Nanobody substitutions against a death-on-curing family toxin

The target was a type II toxin-antitoxin system death-on-curing family toxin from an uncultured Fretibacterium species.

Target sequence: MSSQGIEWLDEEAILDAVLLLQEQYAGDPIGIINLNPIGYVANLAAVSHYYGSDILALAAVIGRSIIQGHPLQDGNKRLGILLMTLFLSENGLRLQASEKEIAETALSLARGTLDFNGLRSWLEAHTCREKIFSEEEG

Starting nanobody, numbered sequentially along the chain: QVQLVESGGGLVQPGRSLRLSCAASGYDIGRFAMAWYRQAPGKQRELVASITSGGSTNYADSVKGRFTISRDNGKNTVYLQMNSLKPEDTAVYYCNVGSPFYWGQGTQVTVSS

Co-folded model of the target and the binder:
Amino acid sequence: MSSQGIEWLDEEAILDAVLLLQEQYAGDPIGIINLNPIGYVANLAAVSHYYGSDILALAAVIGRSIIQGHPLQDGNKRLGILLMTLFLSENGLRLQASEKEIAETALSLARGTLDFNGLRSWLEAHTCREKIFSEEEG
Amino acid sequence: QVQLVESGGGLVQPGRSLRLSCAASGYDIGRFAMAWYRQAPGKQRELVASITSGGSTNYADSVKGRFTISRDNGKNTVYLQMNSLKPEDTAVYYCNVGSPFYWGQGTQVTVSS
Repeated sequence: MSSQGIEWLDEEAILDAVLLLQEQYAGDPIGIINLNPIGYVANLAAVSHYYGSDILALAAVIGRSIIQGHPLQDGNKRLGILLMTLFLSENGLRLQASEKEIAETALSLARGTLDFNGLRSWLEAHTCREKIFSEEEG
Repeated sequence: QVQLVESGGGLVQPGRSLRLSCAASGYDIGRFAMAWYRQAPGKQRELVASITSGGSTNYADSVKGRFTISRDNGKNTVYLQMNSLKPEDTAVYYCNVGSPFYWGQGTQVTVSS
């Protein structure tokens, strides 16, 4: 795995992920109250070498930064999990956990009872590694 | 408003083909990886195929070589071409982005003689 082969979430992708959450908030706009965690995630490529270009570690950074950084007025747990899921999927991995397991993990991150290493270990146990293939005929 | 609407399911004989469509609205499907899942009665929902924003694909072993996922960003639609259908492909097929969060209502595929 090399940092040049990683598919990143840019700021526009992250903001579009906020729009995906819109459906779950019954018509009220989702309120972004702090752009700093979004900007950090959007520029994560700059520090990918520091994490050894480890996709699971990078996903854990994304999730933790959003859930604990509180960029939204509400929905930060869901945004953090969503962005981890989208990042993993772009990089040939798939989160495989029940909704209950995901919710419990997100809550532990929000409360500060699950740290970075714990989240990475949880992702390793709940992620199916599948190789990226060439696009098939359409 | 984000919506995923599947269509194209039906009752077919073994060996035949179906093409499922997932029309998305409320966001640009070119932004994110999208997937097809299926759930047979009494079974867990399982991944069938996925396609990344860059066009890379992945398939469950049980469907590899028979199913093809594709995307038309201009129509904001994801497809699943299902060839050489078998009775074990019988399931409700769901379009997905950002599992476990965004699912369509599903389309029934029944493969029976």

All structures and binding outcomes described here were predicted by computation, not measured in a laboratory.

The first variant, F32T in CDR1 with S56Y in CDR2, ranked far below the starting nanobody and could not be placed reliably on the target. Binder F32 had lain against target A13, D16, A17, L20 and L86, whereas S56 had no stable contact. Threonine probably covered too little of this mostly nonpolar helical surface, though the substitutions were not tested separately.

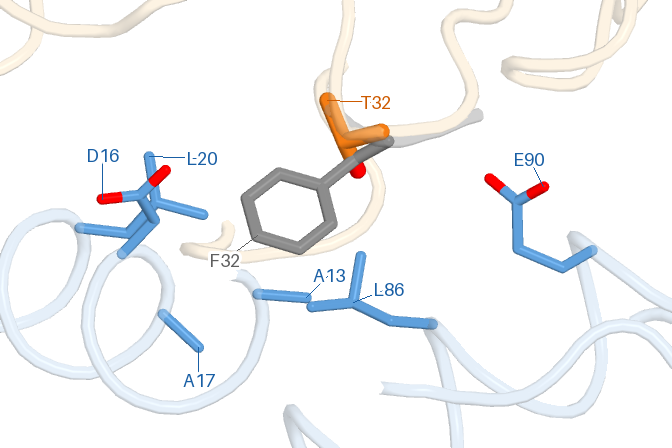
F32T overlaid on the earlier pose near target A17, L20 and L86, with the old side chain gray, the new one orange and target residues blue. Dashes in these pictures mark polar contacts in a single prediction; the text counts only contacts that most of the models share.

Y27N in CDR1 increased predicted affinity. The tyrosine had rested against target L20. Asparagine kept that contact and added a hydrogen bond to the backbone of target L19, while binder F32 lost touch with A13. A short amide may have been better placed to reach the backbone than a bulky ring. This variant became the parent sequence.

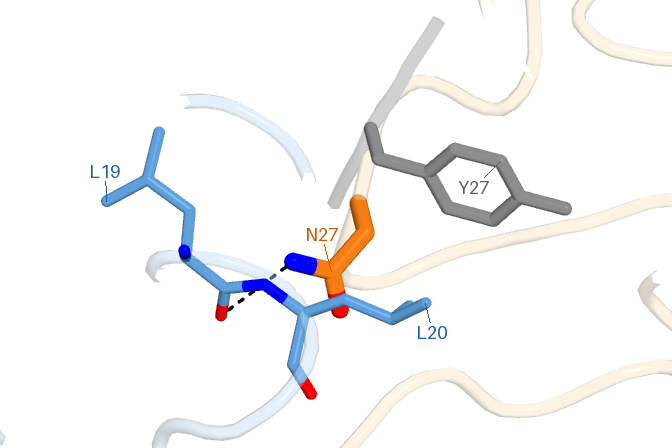
Y27N beside target L19 and L20.

Combining G26L, N27S, S53G and G98Y gave a much poorer predicted binder, with no dependable pose. Three of the replaced residues had made hydrogen bonds: N27 to target L19, S53 to E90, and G98, through its backbone, to S89. Glycine at 53 removed a bonding hydroxyl, and tyrosine at 98 may have crowded the close approach of CDR3.

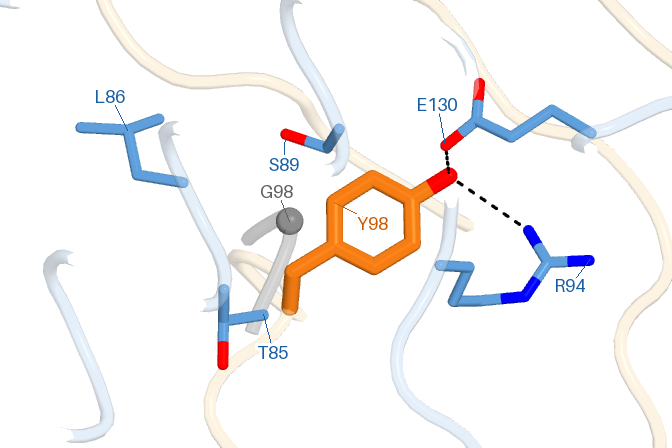
G98Y near target T85, L86, S89, R94 and E130.

With Y59W, S99E, P100Q and Y102P, the modelled interaction got much weaker. New contacts did form, including a salt bridge from binder E99 to target R94, packing of W59 against target F133, and several with target Q24. However, position 100 left target T85 and I102, position 102 left L20 and L82, and the hydrogen bonds from binder N27 and G98 disappeared. The rearranged CDR3 apparently gave up more than it gained.

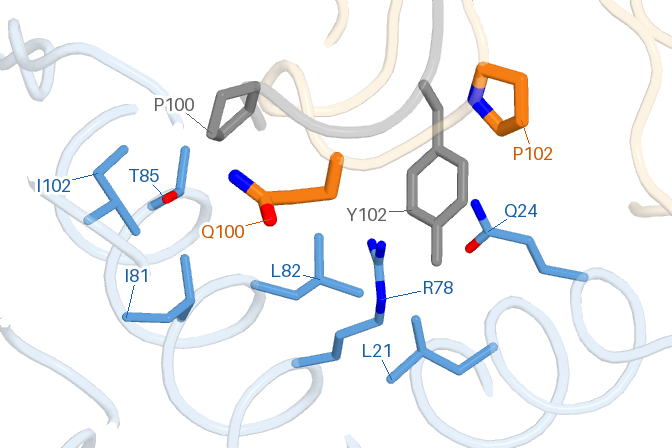
P100Q and Y102P near target Q24, L82, T85 and I102.

The pair N58G and F101Y ranked higher and was carried forward. In CDR2, position 58 exchanged packing against target E130 for glancing contact with I132, F133 and S134. In CDR3, tyrosine sat against target I81 and L82 just as phenylalanine had. These contacts offered no clear reason for the gain.

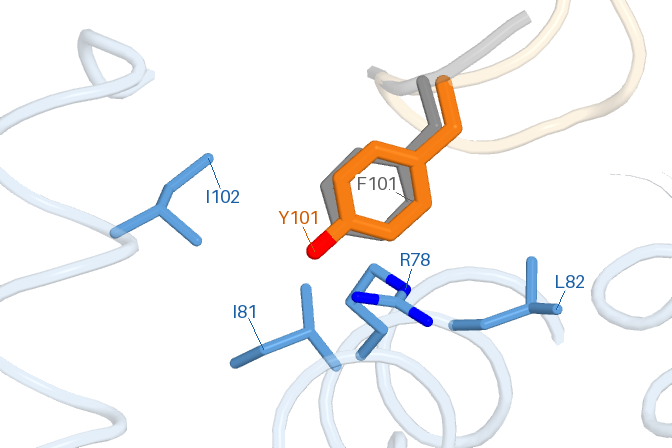
F101Y beside target R78, I81, L82 and I102.

T52I with Y102N sharply decreased predicted affinity and left the binding position uncertain. Binder T52 had touched target E90, while Y102 had covered target L20 and L82 and hydrogen-bonded to the L20 backbone. Either a nonpolar group beside the glutamate or a small polar one beside the leucines could have been a poor match.

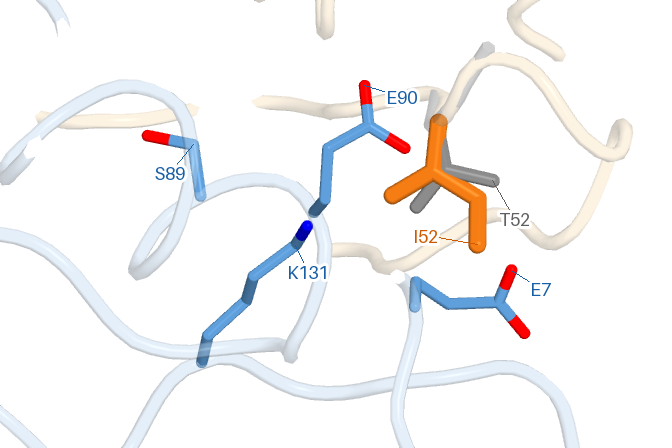
T52I overlaid on the earlier pose near target E7, S89, E90 and K131.

A variant carrying S50V, G54Y, S99R and P100H ranked far lower, and no convincing complex emerged. The residues at 50, 54 and 99 had only grazed the target, but P100 had rested on target T85 and I102. Losing proline may have loosened CDR3, and the larger side chains may have lacked room.

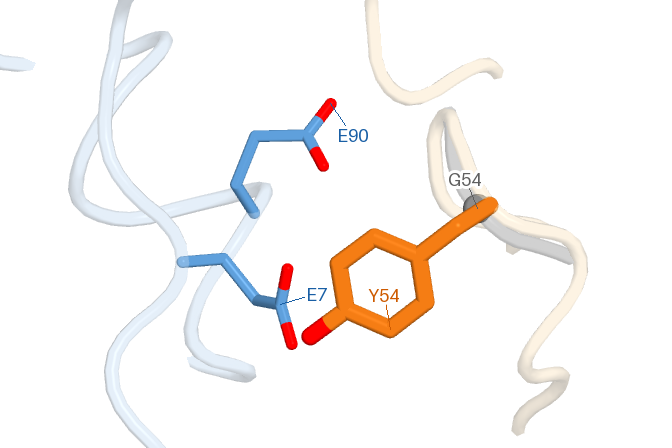
G54Y overlaid on the earlier pose near target E7 and E90.

Together, A35W, T57S, G98V and Y102L were predicted to be very harmful, leaving no reliable pose to inspect. Binder A35 had been just within reach of target R94, T57 had paired backbones with S134, G98 had bonded to S89, and Y102 had covered L20 and L82. Serine can make the same backbone bond as threonine, so added bulk at 35 or 98, or the lost ring at 102, seemed likelier causes.

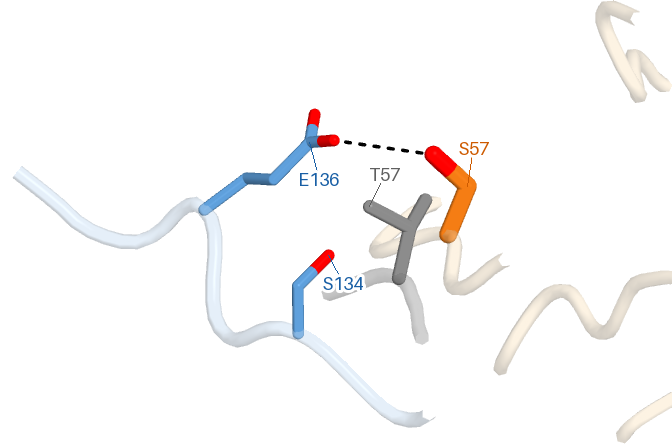
T57S beside target S134 and E136.

G58N alone left predicted affinity about the same, and the parent sequence kept its glycine. The restored asparagine again touched target E130, to no evident benefit. Because this reversal isolated position 58, it pointed to F101Y as the source of the earlier gain.

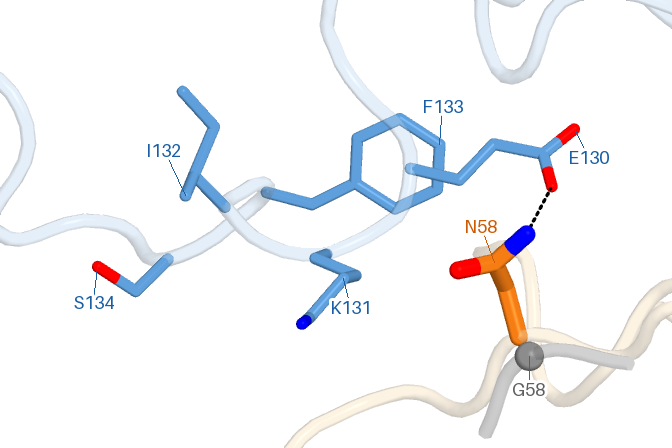
G58N beside target E130 through S134.

G26P with G54R strengthened the modelled interaction, and both entered the parent sequence. Binder G54 had only brushed target E90, whereas arginine reached target E7 and formed a salt bridge. Position 26, previously without a stable partner, lightly touched target E23. Binder Q1 also gained a backbone hydrogen bond to E23, and Y59 met target F133. Charge pairing was a plausible explanation, but proline may also have helped by stiffening CDR1.

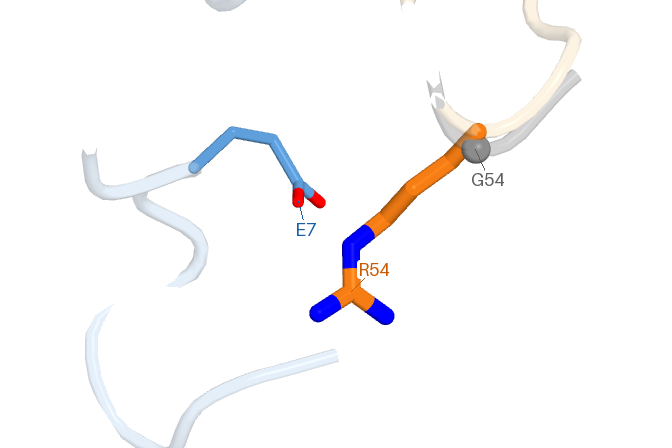
G54R with target E7.

The double reversion N27Y and G58N was a poorer predicted binder. Position 27 moved from target L20 to L19, and N58 again lay against target E130. Since G58N had appeared harmless alone, the tyrosine was the likelier cause, in agreement with the earlier result for Y27N.

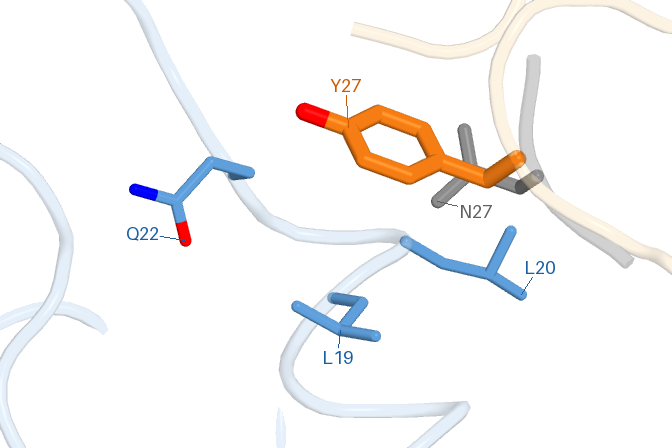
N27Y near target L19, L20 and Q22.

Introducing F32W and Y101H decreased predicted affinity greatly. Tryptophan kept contact with target D16, L20 and L86 but lost A17. Histidine left target R78, I81 and L82 for target E99, and binder Q1 lost its hydrogen bond to E23. The larger ring at 32 may have fitted less closely, and the more polar ring at 101 may have been ill suited to I81 and L82.

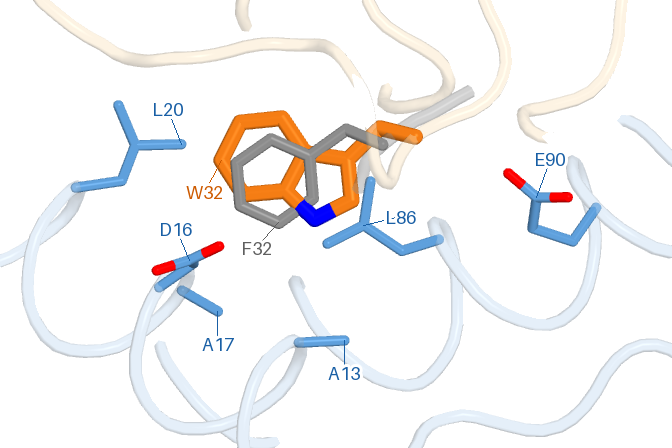
F32W among target D16, A17, L20 and L86.

The combination of S56Q, G58N, Y101L and Y102L ranked higher and became the parent sequence. Position 56 still had no lasting contact, and N58 settled against target K131. Both leucines touched less than the tyrosines had: L101 only skimmed target R78 and I81, and L102 kept L20 but lost L82. Meanwhile, binder framework residue V2 gained packing against target E23 and Q24 and a backbone hydrogen bond to Q24. The smaller CDR3 side chains may have let the nanobody's N-terminus approach more closely. The result also made Y102L a less likely culprit in the variant with A35W and G98V.

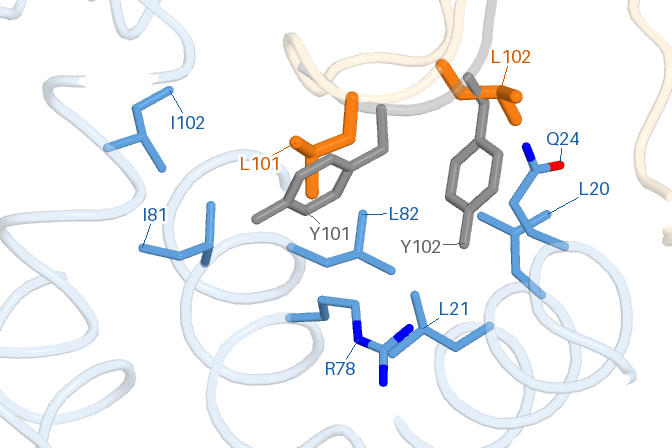
Y102L and Y101L near target L20, Q24, R78, I81 and L82.

With N27D, S50D, R54L and S99R, the design became a far poorer predicted binder and had no well-defined placement. Leucine could not replace the salt bridge from binder R54 to target E7. N27 had bonded to target L19 and touched E23, and S50 had bonded to target E130, so both aspartates probably faced like charges. Arginine at 99 may also have fitted poorly near target L82 and T85.

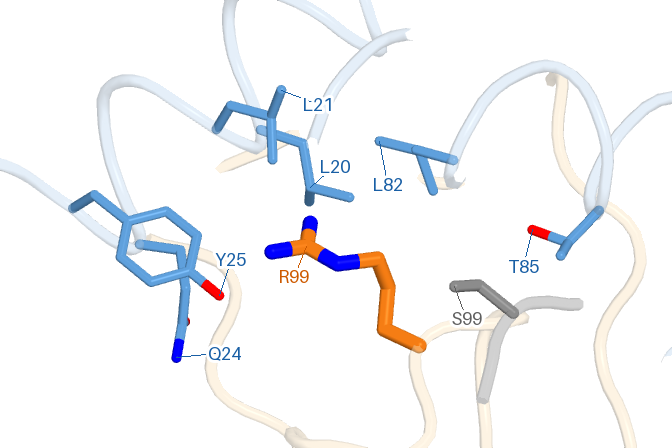
S99R overlaid on the earlier pose near target L20, Q24, L82 and T85.

N58M with N96G made the modelled interaction much weaker. Methionine lost the contact with target K131, the nanobody shifted, and binder Y37 lost its packing on target R94 while S50 lost its bond to E130. Position 96 had no stable target contact before or after. As position 58 had tolerated even glycine, N96G may have disturbed the base of CDR3, although its effect was not isolated.

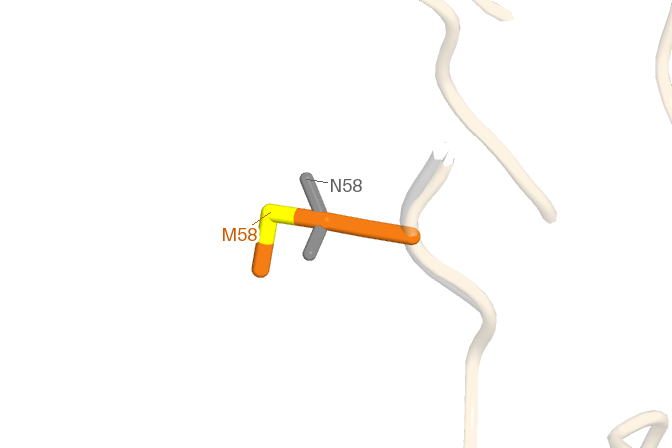
N58M with the old binder overlaid on the new pose and no target residue near enough to draw.

The best design overall carried G26P, Y27N, G54R, S56Q, F101L and Y102L relative to the start, with position 58 back at asparagine. It ranked far higher than the starting nanobody, and its interface was predicted with confidence.

Final sequence: QVQLVESGGGLVQPGRSLRLSCAASPNDIGRFAMAWYRQAPGKQRELVASITSRGQTNYADSVKGRFTISRDNGKNTVYLQMNSLKPEDTAVYYCNVGSPLLWGQGTQVTVSS

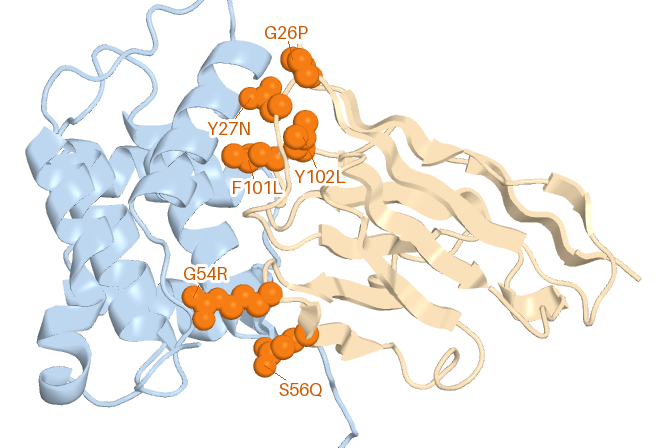
The final complex, with the target pale blue, the binder pale orange and side chains that differ from the start as orange spheres.

Overall, the predictions favored a binder that covered the target's nonpolar helical surface and met the surrounding acidic residues with positive charges or hydrogen bonds. In CDR1, that meant phenylalanine at 32 against target A17, L20 and L86, a small amide at 27 by the L19 backbone, and R31, which was never varied, paired with target E12 and D16. In CDR2, the best design kept small hydroxyl side chains at 50, 52 and 53 for target E130 and E90, and used arginine at 54, introduced alongside P26, to reach E7. In CDR3, it kept glycine at 98 by target S89, serine at 99, and proline at 100 against T85 and I102. Positions 101 and 102 did not need to be aromatic, since a pair of leucines served when the binder's N-terminus engaged target E23 and Q24. Position 58 accepted asparagine or glycine.

The predictions disfavored variants with threonine or tryptophan at 32, added bulk at 98, charge at 99, replacement of P100, glycine at 96, or aspartates beside the target's glutamates. Each of these came with other substitutions, so they were less certain guides than the isolated preference for asparagine over tyrosine at 27.